The target is the S4 RNA-binding domain of Corynebacterium efficiens tyrosine--tRNA ligase: RTIVDLLIASGLVDSRGAARRTISEGGAYVNNERITADDWEPSESDLLHGQWLVLRKGKKNFAGVKI

The starting binder is an antibody Fv: VH: QVQLVQSGAEVKKPGASVKVSCKAFGYTFNDFPIHWVRQAPGQGLEWVGWIYADDGFTNYAQKFQGRVTMTRDTSISTAYMELSRLRSDDTAVYYCARRYEEDGDKIGFAYWGQGTMVTVSS VL: DIQMTQSPSSVSASVGDRVTIACRASQSIDDELNWYQQRPGKAPQLLIYAASKLLSGVPSRFSGSGSGTDFTLTINSLQPEDFATYYCQQDYGKSYTFGGGTKLEIK

Structure prediction before any mutation:
Amino acid sequence: RTIVDLLIASGLVDSRGAARRTISEGGAYVNNERITADDWEPSESDLLHGQWLVLRKGKKNFAGVKI
Amino acid sequence: QVQLVQSGAEVKKPGASVKVSCKAFGYTFNDFPIHWVRQAPGQGLEWVGWIYADDGFTNYAQKFQGRVTMTRDTSISTAYMELSRLRSDDTAVYYCARRYEEDGDKIGFAYWGQGTMVTVSS
Amino acid sequence: DIQMTQSPSSVSASVGDRVTIACRASQSIDDELNWYQQRPGKAPQLLIYAASKLLSGVPSRFSGSGSGTDFTLTINSLQPEDFATYYCQQDYGKSYTFGGGTKLEIK
Repeated sequence: RTIVDLLIASGLVDSRGAARRTISEGGAYVNNERITADDWEPSESDLLHGQWLVLRKGKKNFAGVKI
Repeated sequence: QVQLVQSGAEVKKPGASVKVSCKAFGYTFNDFPIHWVRQAPGQGLEWVGWIYADDGFTNYAQKFQGRVTMTRDTSISTAYMELSRLRSDDTAVYYCARRYEEDGDKIGFAYWGQGTMVTVSS
Repeated sequence: DIQMTQSPSSVSASVGDRVTIACRASQSIDDELNWYQQRPGKAPQLLIYAASKLLSGVPSRFSGSGSGTDFTLTINSLQPEDFATYYCQQDYGKSYTFGGGTKLEIK
């Protein structure tokens, strides 16, 4: 699952286009690190407690995603 | 109302640098990137890059990589674009622009500054 | 970068005419296409976003269509204020590239 798929699954965006635009304008974060590639995928070392990612859209919109 | 107000016209010699400002009003400056778009006389629109106001992160068009530097000052809601090693073909109107927001999605350039004419005379 | 090709580069038309302007992307950009009008000496103005959605306040004689690689802007009853240059622009990639423009001139 790519960052695009994760942003949709989290409910932070509601379309692939909105996800891509969020990433392309530097507004997408995983575990407070900016993600700039729309094909980025999490590794096991990214998982919090072995199963969670914290996604952020812009400054204030957070969501947890269980892997 | 969202408004972008740019600095005045500049005349420069080849090899110099120019720094154009764009002051933002009517929205939370940190929530949106500022894009820069230029237009040579009689020519089309050319995207230069953006700066994300929150943390100053930038994305430049490949053509301008190494010559453009974008900065901002969040205390005065102002973005800057500096272009160095100017050439005569950098003569253009330079616009700042912000995206339209629909349901939290940023699409289309709905808000434009008035433009700043930069003339590079040989 | 995604290249945007507009055609024609210019068109002559009369008030009341129906005009179409084409924009082609070098790869699929889904519906992530915007249209702008630029009058001489003025900044561009957004007309249409997401290929077909009219910005509030834009007259209904303007419409946009298309998806993937081929897009069209249509003006259905040309008015004197519509003589301007029109640009398409893509939101799909990391670069926000514009088409070369289409100048609409009075016949």

Numbering is sequential along each chain, with no antibody scheme. Binder residues are labelled VH or VL, and unlabelled residues belong to the target.

The site centres on a helix carrying Arg20, Arg21, Ser24 and Glu25, with Gly26, Arg34, Thr36 and Lys57 nearby. Acidic binder residues pair with the three arginines, VH Trp50 lies over Ser24 to Gly26, and VH His35 hydrogen-bonds to Glu25. All structures and binding effects here come from computed models of the complex, and nothing is measured. Each variant is compared with the best design so far, called the parent sequence.

## Variant 1

Now, when it comes to VH p.Phe57Glu/p.Ile107Tyr, predicted binding gets worse. In the parent sequence, VH Phe57 rests against Arg34 and Thr36, and VH Ile107 against Arg21. The variant cannot be placed reliably on the target. Losing the aromatic ring at VH 57 may matter, but the two swaps cannot be separated.

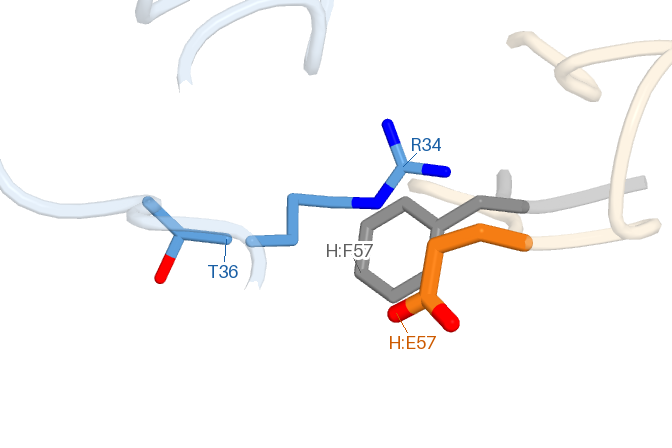
VH p.Phe57Glu, with the old side chain gray, the new one orange, and target Arg34 and Thr36 blue. These views use one predicted model apiece and draw its polar contacts as dashes; the text counts only contacts that most of the models share.

## Variant 2

Next is VH p.Trp50Lys/VL p.Tyr92Asp, and modelled binding worsens sharply. VH Trp50 normally covers Ser24 to Gly26 and hydrogen-bonds to the Ser24 backbone, while VL Tyr92 leans on Arg20. With both rings replaced by charged groups, no convincing complex forms, possibly because too much packing surface is gone.

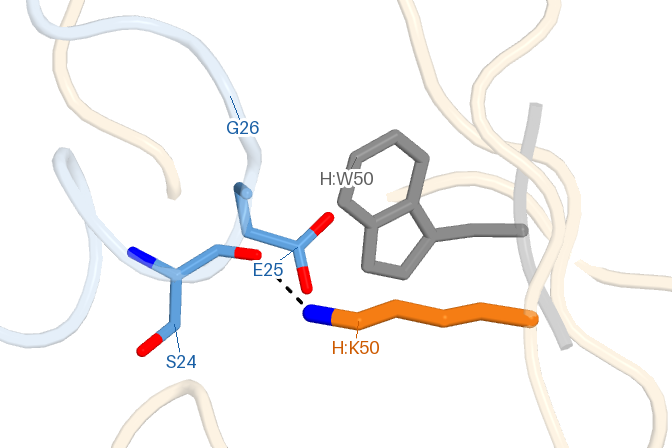
VH p.Trp50Lys beside Ser24, Glu25 and Gly26.

## Variant 3

Here's what VH p.Asp55Gln does to this binder: it greatly lowers predicted affinity. VH Asp55 forms a salt bridge with Arg34, which neutral glutamine cannot do. The variant's binding mode is uncertain, but this single swap suggests that the charge pair is an anchor.

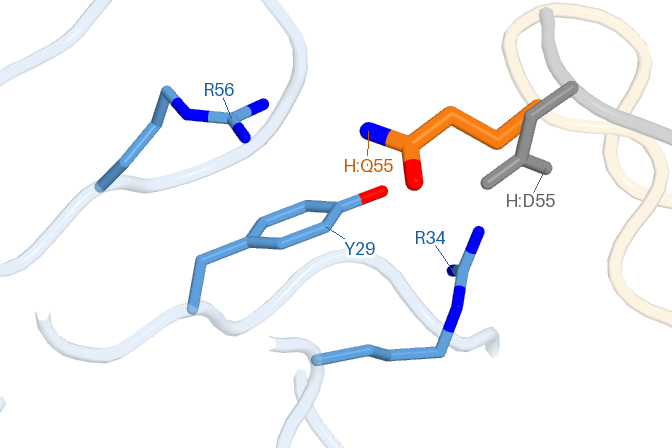
VH p.Asp55Gln, overlaid on the parent pose, near Tyr29, Arg34 and Arg56.

## Variant 4

The model says VL p.Tyr92Lys weakens the interface severely. The tyrosine lies against Arg20, and the lysine variant finds no trustworthy placement. Putting a positive charge beside that arginine is a plausible cause.

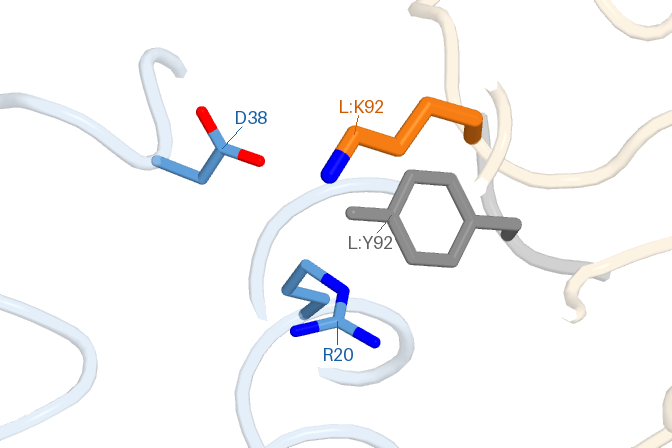
VL p.Tyr92Lys with Arg20 and Asp38.

## Variant 5

With VH p.Lys106Pro, affinity will probably increase a great deal. The lysine only grazes Arg21 and Glu25, whereas proline sits against Arg21 and hydrogen-bonds to it through the backbone. VH Tyr52 also gains packing on Glu25 and Gly26, although VH Ile107 loses Arg21.

Proline may hold CDR-H3 in a suitable shape, and it also removes a positive charge near the arginine. This becomes the parent sequence.

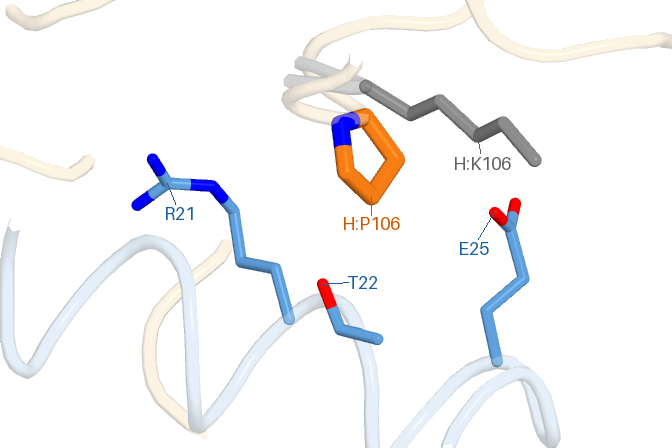
VH p.Lys106Pro beside Arg21, Thr22 and Glu25.

## Variant 6

When it comes to VH p.Phe57Leu/p.Pro106Lys, predicted binding gets much worse. This removes the proline that engages Arg21 and the ring that covers Arg34 and Thr36, leaving no dependable pose. Given variant 5, the reversion could explain the drop alone, so we learn little about leucine.

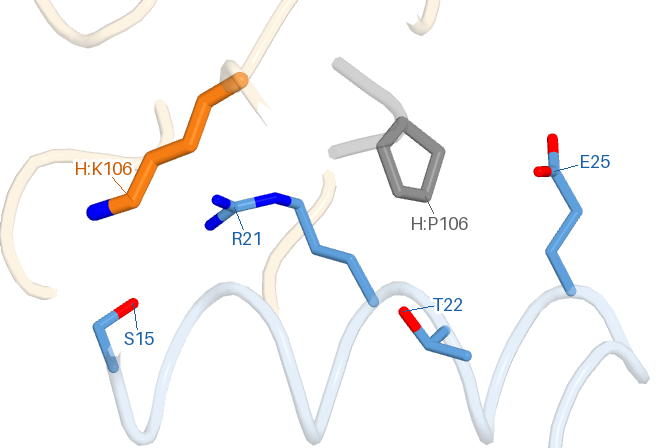
VH p.Pro106Lys, overlaid on the parent pose, near Arg21, Thr22 and Glu25.

## Variant 7

For VH p.Tyr52Trp/VL p.Glu32Gln, the computed result is that binding improves. VH Tyr52 only packs along Glu25 to Gly27. Tryptophan still covers both glycines, reaches Arg34, and hydrogen-bonds to the backbone of Glu25 and Gly26. Glycines leave the main chain exposed, which likely suits a broad, flat ring.

The VL swap trades salt bridges with Arg20 and Arg21 for a hydrogen bond to Arg20 and packing on Gly17 and Arg20, while VL Asp91 picks up a salt bridge to Arg21. Neither swap is isolated, and both carry forward.

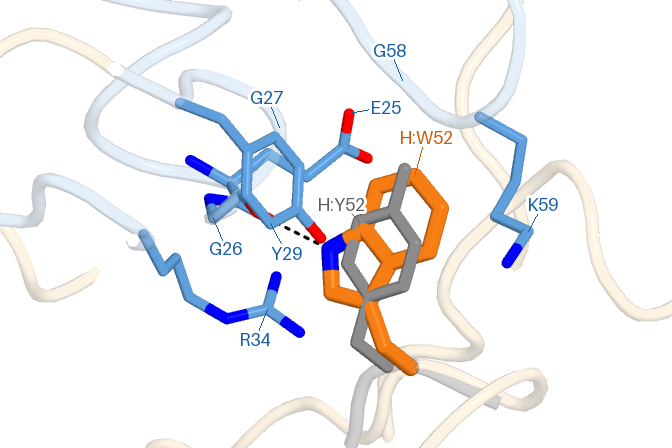
VH p.Tyr52Trp with Glu25, Gly26, Gly27 and Arg34.

## Variant 8

Here's what VH p.Pro33Lys does: it lowers expected affinity substantially. Proline's packing against Glu25 gives way to a hydrogen bond with that residue's backbone. New contacts appear elsewhere, but VH Trp50 loses its bond to Ser24 and VH Trp52 leaves Gly27. The long lysine seems to disturb both tryptophans.

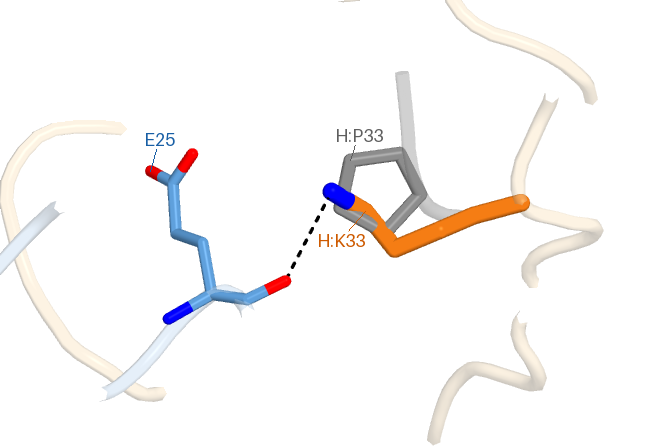
VH p.Pro33Lys next to Glu25.

## Variant 9

The model says VH p.Trp50Leu/VH p.Pro106Trp/VL p.Asp91Glu weakens the interface greatly. VH Leu50 keeps Glu25 but loses Gly26 and the Ser24 hydrogen bond. VH Trp106 meets Glu25 and Gly58 instead of Arg21, and VL Glu91 touches Arg21 without the salt bridge. The whole binder shifts, so no single swap can take the blame.

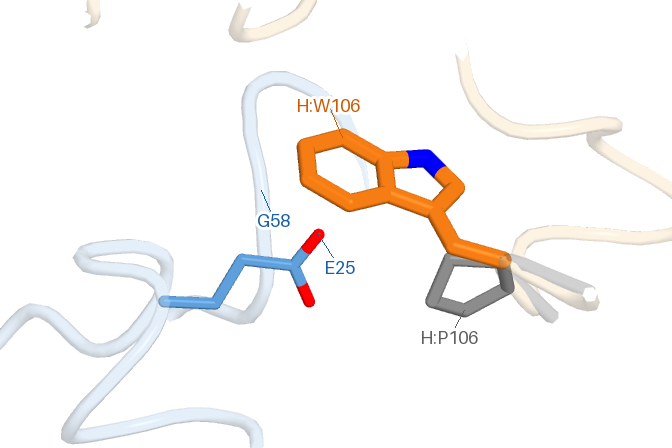
VH p.Pro106Trp near Glu25 and Gly58, with the old binder overlaid on the new pose.

## Variant 10

In the event of VH p.Trp52Asp/VL p.Gln32His, affinity will probably fall steeply. VH Asp52 gains a salt bridge to Arg34 but gives up tryptophan's packing and its bonds to the target backbone. VL His32 still touches Gly17 and Arg20, minus the hydrogen bond. Salt bridges to Arg20, Arg21 and Glu25 vanish elsewhere, and the new charge pair apparently cannot compensate.

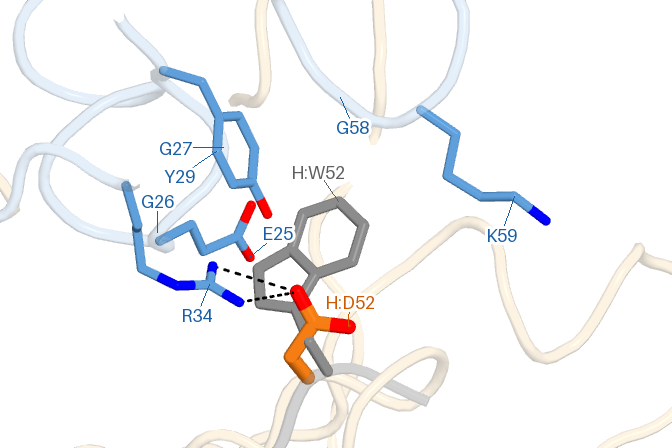
VH p.Trp52Asp with Glu25, Gly26, Gly27 and Arg34.

## Variant 11

Now, with VL p.Lys94Arg, predicted binding stays about where it was. Either side chain merely brushes Ser24 and Thr36, which fits a tolerant edge position. A salt bridge from VH Asp54 to Lys59 disappears at little apparent cost. The parent sequence is kept.

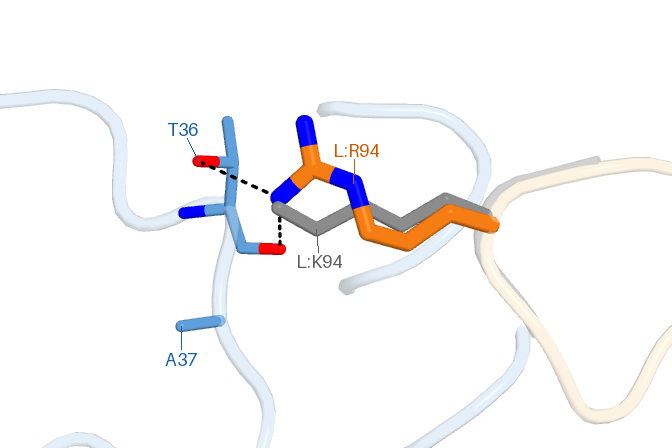
VL p.Lys94Arg near Thr36 and Ala37.

## Variant 12

Here the swaps are VH p.Arg99Tyr/VH p.Gly104Asn/VL p.Tyr92Glu, and modelled binding improves. VH Tyr99 stays against Glu25 without arginine's salt bridge. VH Asn104 keeps the backbone hydrogen bond to Lys57 and adds packing, while VH Glu101 gains a salt bridge to the same lysine. VL Glu92 keeps its backbone bond to Ser24 but stops covering Arg20.

There are apparent costs: VL Glu92 sits near Asp38, VH Glu101 sits near Glu25, and VL Asp91 loses its salt bridge. Closer engagement of Lys57 and a more negative binder facing a basic site may outweigh them. All three swaps carry forward, with individual credit unresolved.

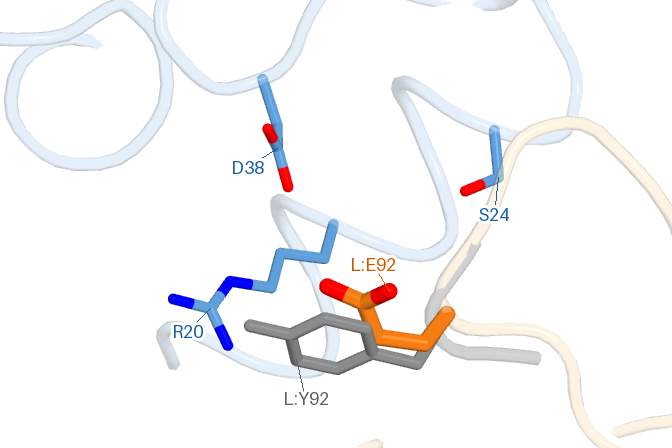
VL p.Tyr92Glu with Arg20, Ser24 and Asp38.

## Variant 13

Here's what VH p.Trp52Pro/p.Asp55Glu/p.Tyr99Trp does: it cuts predicted affinity heavily. The swaps remove the ring over Gly26 and Gly27, lengthen the acid paired with Arg34, and add bulk beside Glu25. No reliable complex emerges to show which matters most.

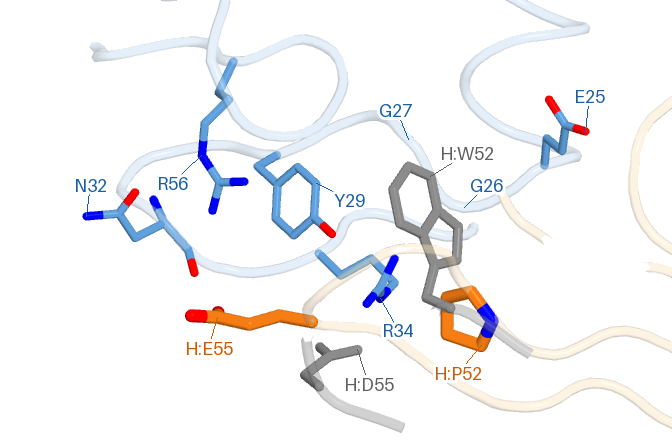
VH p.Trp52Pro/p.Asp55Glu, overlaid on the parent pose, near Glu25, Gly26, Gly27 and Arg34.

## Variant 14

The model says VH p.Trp50Asp/VH p.Asp55Tyr/VL p.Gly93Ser leaves a much weaker interface. In the parent sequence, VH Trp50 and the VL Gly93 backbone both bond to Ser24, and VH Asp55 pairs with Arg34. The new contacts are too uncertain to read, though variant 3 suggests that losing the aspartate could be enough.

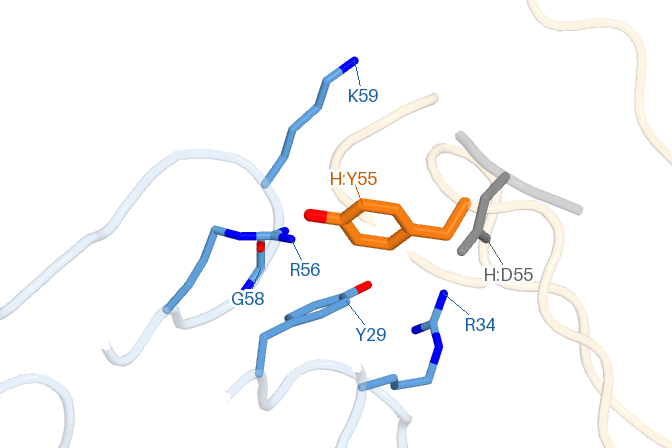
VH p.Asp55Tyr, overlaid on the parent pose, near Tyr29, Arg34 and Arg56.

## Variant 15

Given VH p.Asn30Gln/VL p.Gly93Asn/VL p.Lys94Asn, affinity will probably stay roughly put. VH 30 hardly reaches Lys59 either way. Backbone bonds from VL 92 and VL 93 to Ser24 are lost, VL 94 moves its packing from Thr36 to Ser24, and VL Gln32 gains a hydrogen bond to Arg20. These changes may offset one another, and the swaps are not kept.

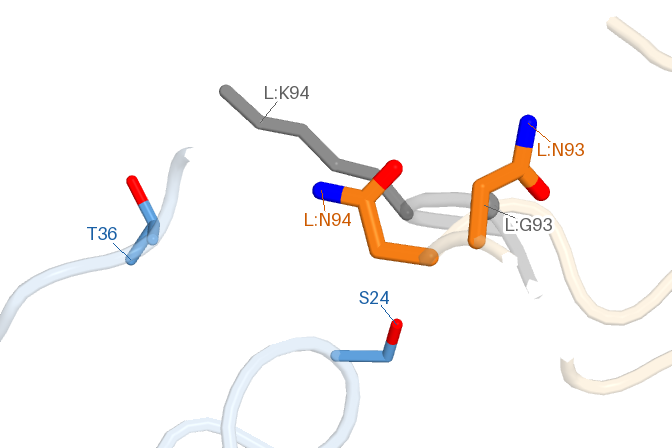
VL p.Gly93Asn/p.Lys94Asn beside Ser24 and Thr36.

## Variant 16

When it comes to VH p.Asp55Glu/p.Asp105Met, computed binding gets far worse. VH Glu55 preserves the Arg34 salt bridge. VH Met105 keeps Ala18 and reaches Val13 and Asp14, but forfeits the salt bridge to Arg21. That loss is the likelier cause, though a penalty from the longer acid at VH 55 cannot be excluded.

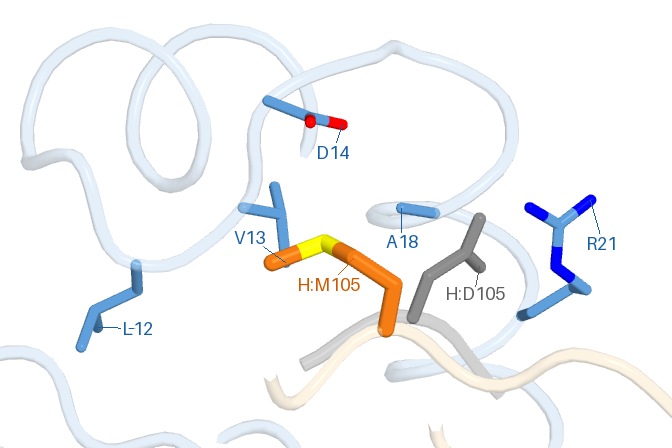
VH p.Asp105Met with Val13, Asp14, Ala18 and Arg21.

## Variant 17

For VH p.Asp54Tyr/p.Phe57Gln, the prediction is that binding worsens greatly. VH 54 goes from marginal contact to packing against Lys59, while VH Gln57 retains Arg34 but loses Thr36. Every variant that replaces VH Phe57 does worse, which hints that the ring matters, but each includes a second swap.

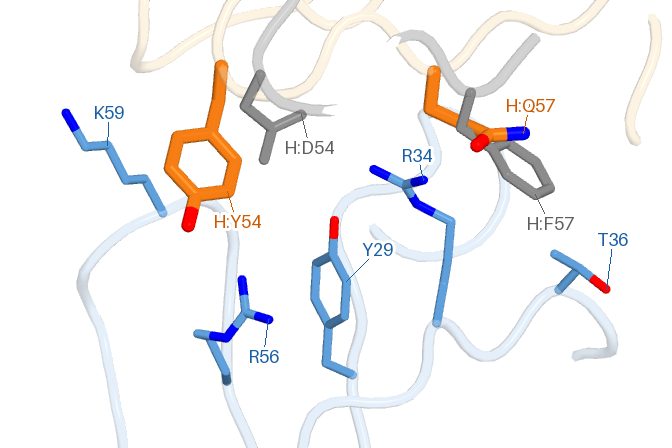
VH p.Asp54Tyr/p.Phe57Gln with Arg34, Thr36 and Lys59.

## Variant 18

Here's what VL p.Asp91Gln does: it lowers predicted affinity. Glutamine still lies against Arg21 and adds a hydrogen bond to Glu25. Arg21 gains other partners, but VH Pro33 loses its packing on Glu25, as does VL Gln32 on Arg20. These mixed changes do not clearly explain the decline.

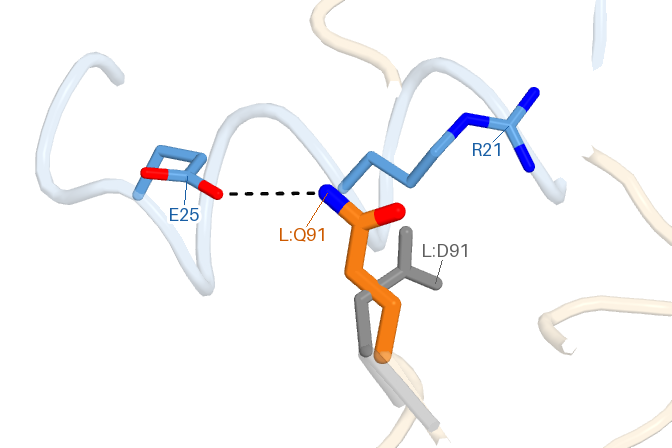
VL p.Asp91Gln beside Arg21 and Glu25.

## The best design and what the target favors

Variant 12 ranks highest, with predicted binding far better than the start. It carries VH p.Tyr52Trp/p.Arg99Tyr/p.Gly104Asn/p.Lys106Pro and VL p.Glu32Gln/p.Tyr92Glu.

Its sequence is: VH: QVQLVQSGAEVKKPGASVKVSCKAFGYTFNDFPIHWVRQAPGQGLEWVGWIWADDGFTNYAQKFQGRVTMTRDTSISTAYMELSRLRSDDTAVYYCARYYEEDNDPIGFAYWGQGTMVTVSS VL: DIQMTQSPSSVSASVGDRVTIACRASQSIDDQLNWYQQRPGKAPQLLIYAASKLLSGVPSRFSGSGSGTDFTLTINSLQPEDFATYYCQQDEGKSYTFGGGTKLEIK

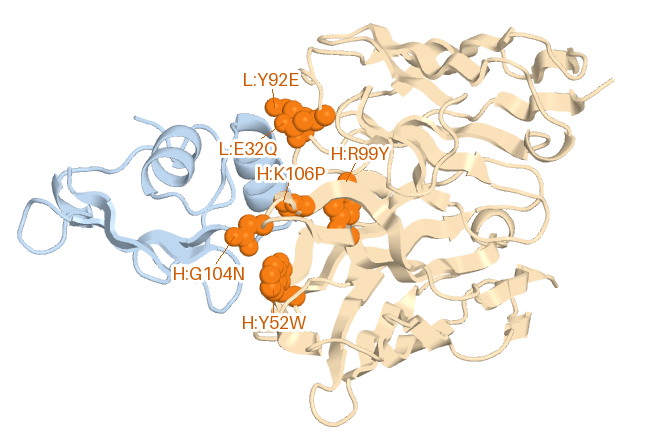
The final complex, with the target pale blue, the binder pale orange and side chains that differ from the start as orange spheres.

The predictions favor short acids facing the target's arginines: VH Asp55 for Arg34, VH Asp105 and VL Asp91 for Arg21, and VL Asp30, never varied here, for Arg20. They favor broad aromatic surfaces too, with VH Trp50 and VH Trp52 over Ser24 to Gly27 and VH Phe57 against Arg34 and Thr36. Compact prolines at VH 33 and VH 106 suit the helix.

Single swaps give the firmest support to those two prolines, VH Asp55 and VL Asp91. VH Trp52, VH Tyr99, VH Asn104, VL Gln32 and VL Glu92 are supported only in combination, while VH 30, VL 93 and VL 94 tolerate the swaps in variants 11 and 15.

For predicted binding, avoid lysine at VH 33, VH 106 or VL 92, avoid neutralizing those aspartates, and be wary of trading either tryptophan's packing for a charged side chain.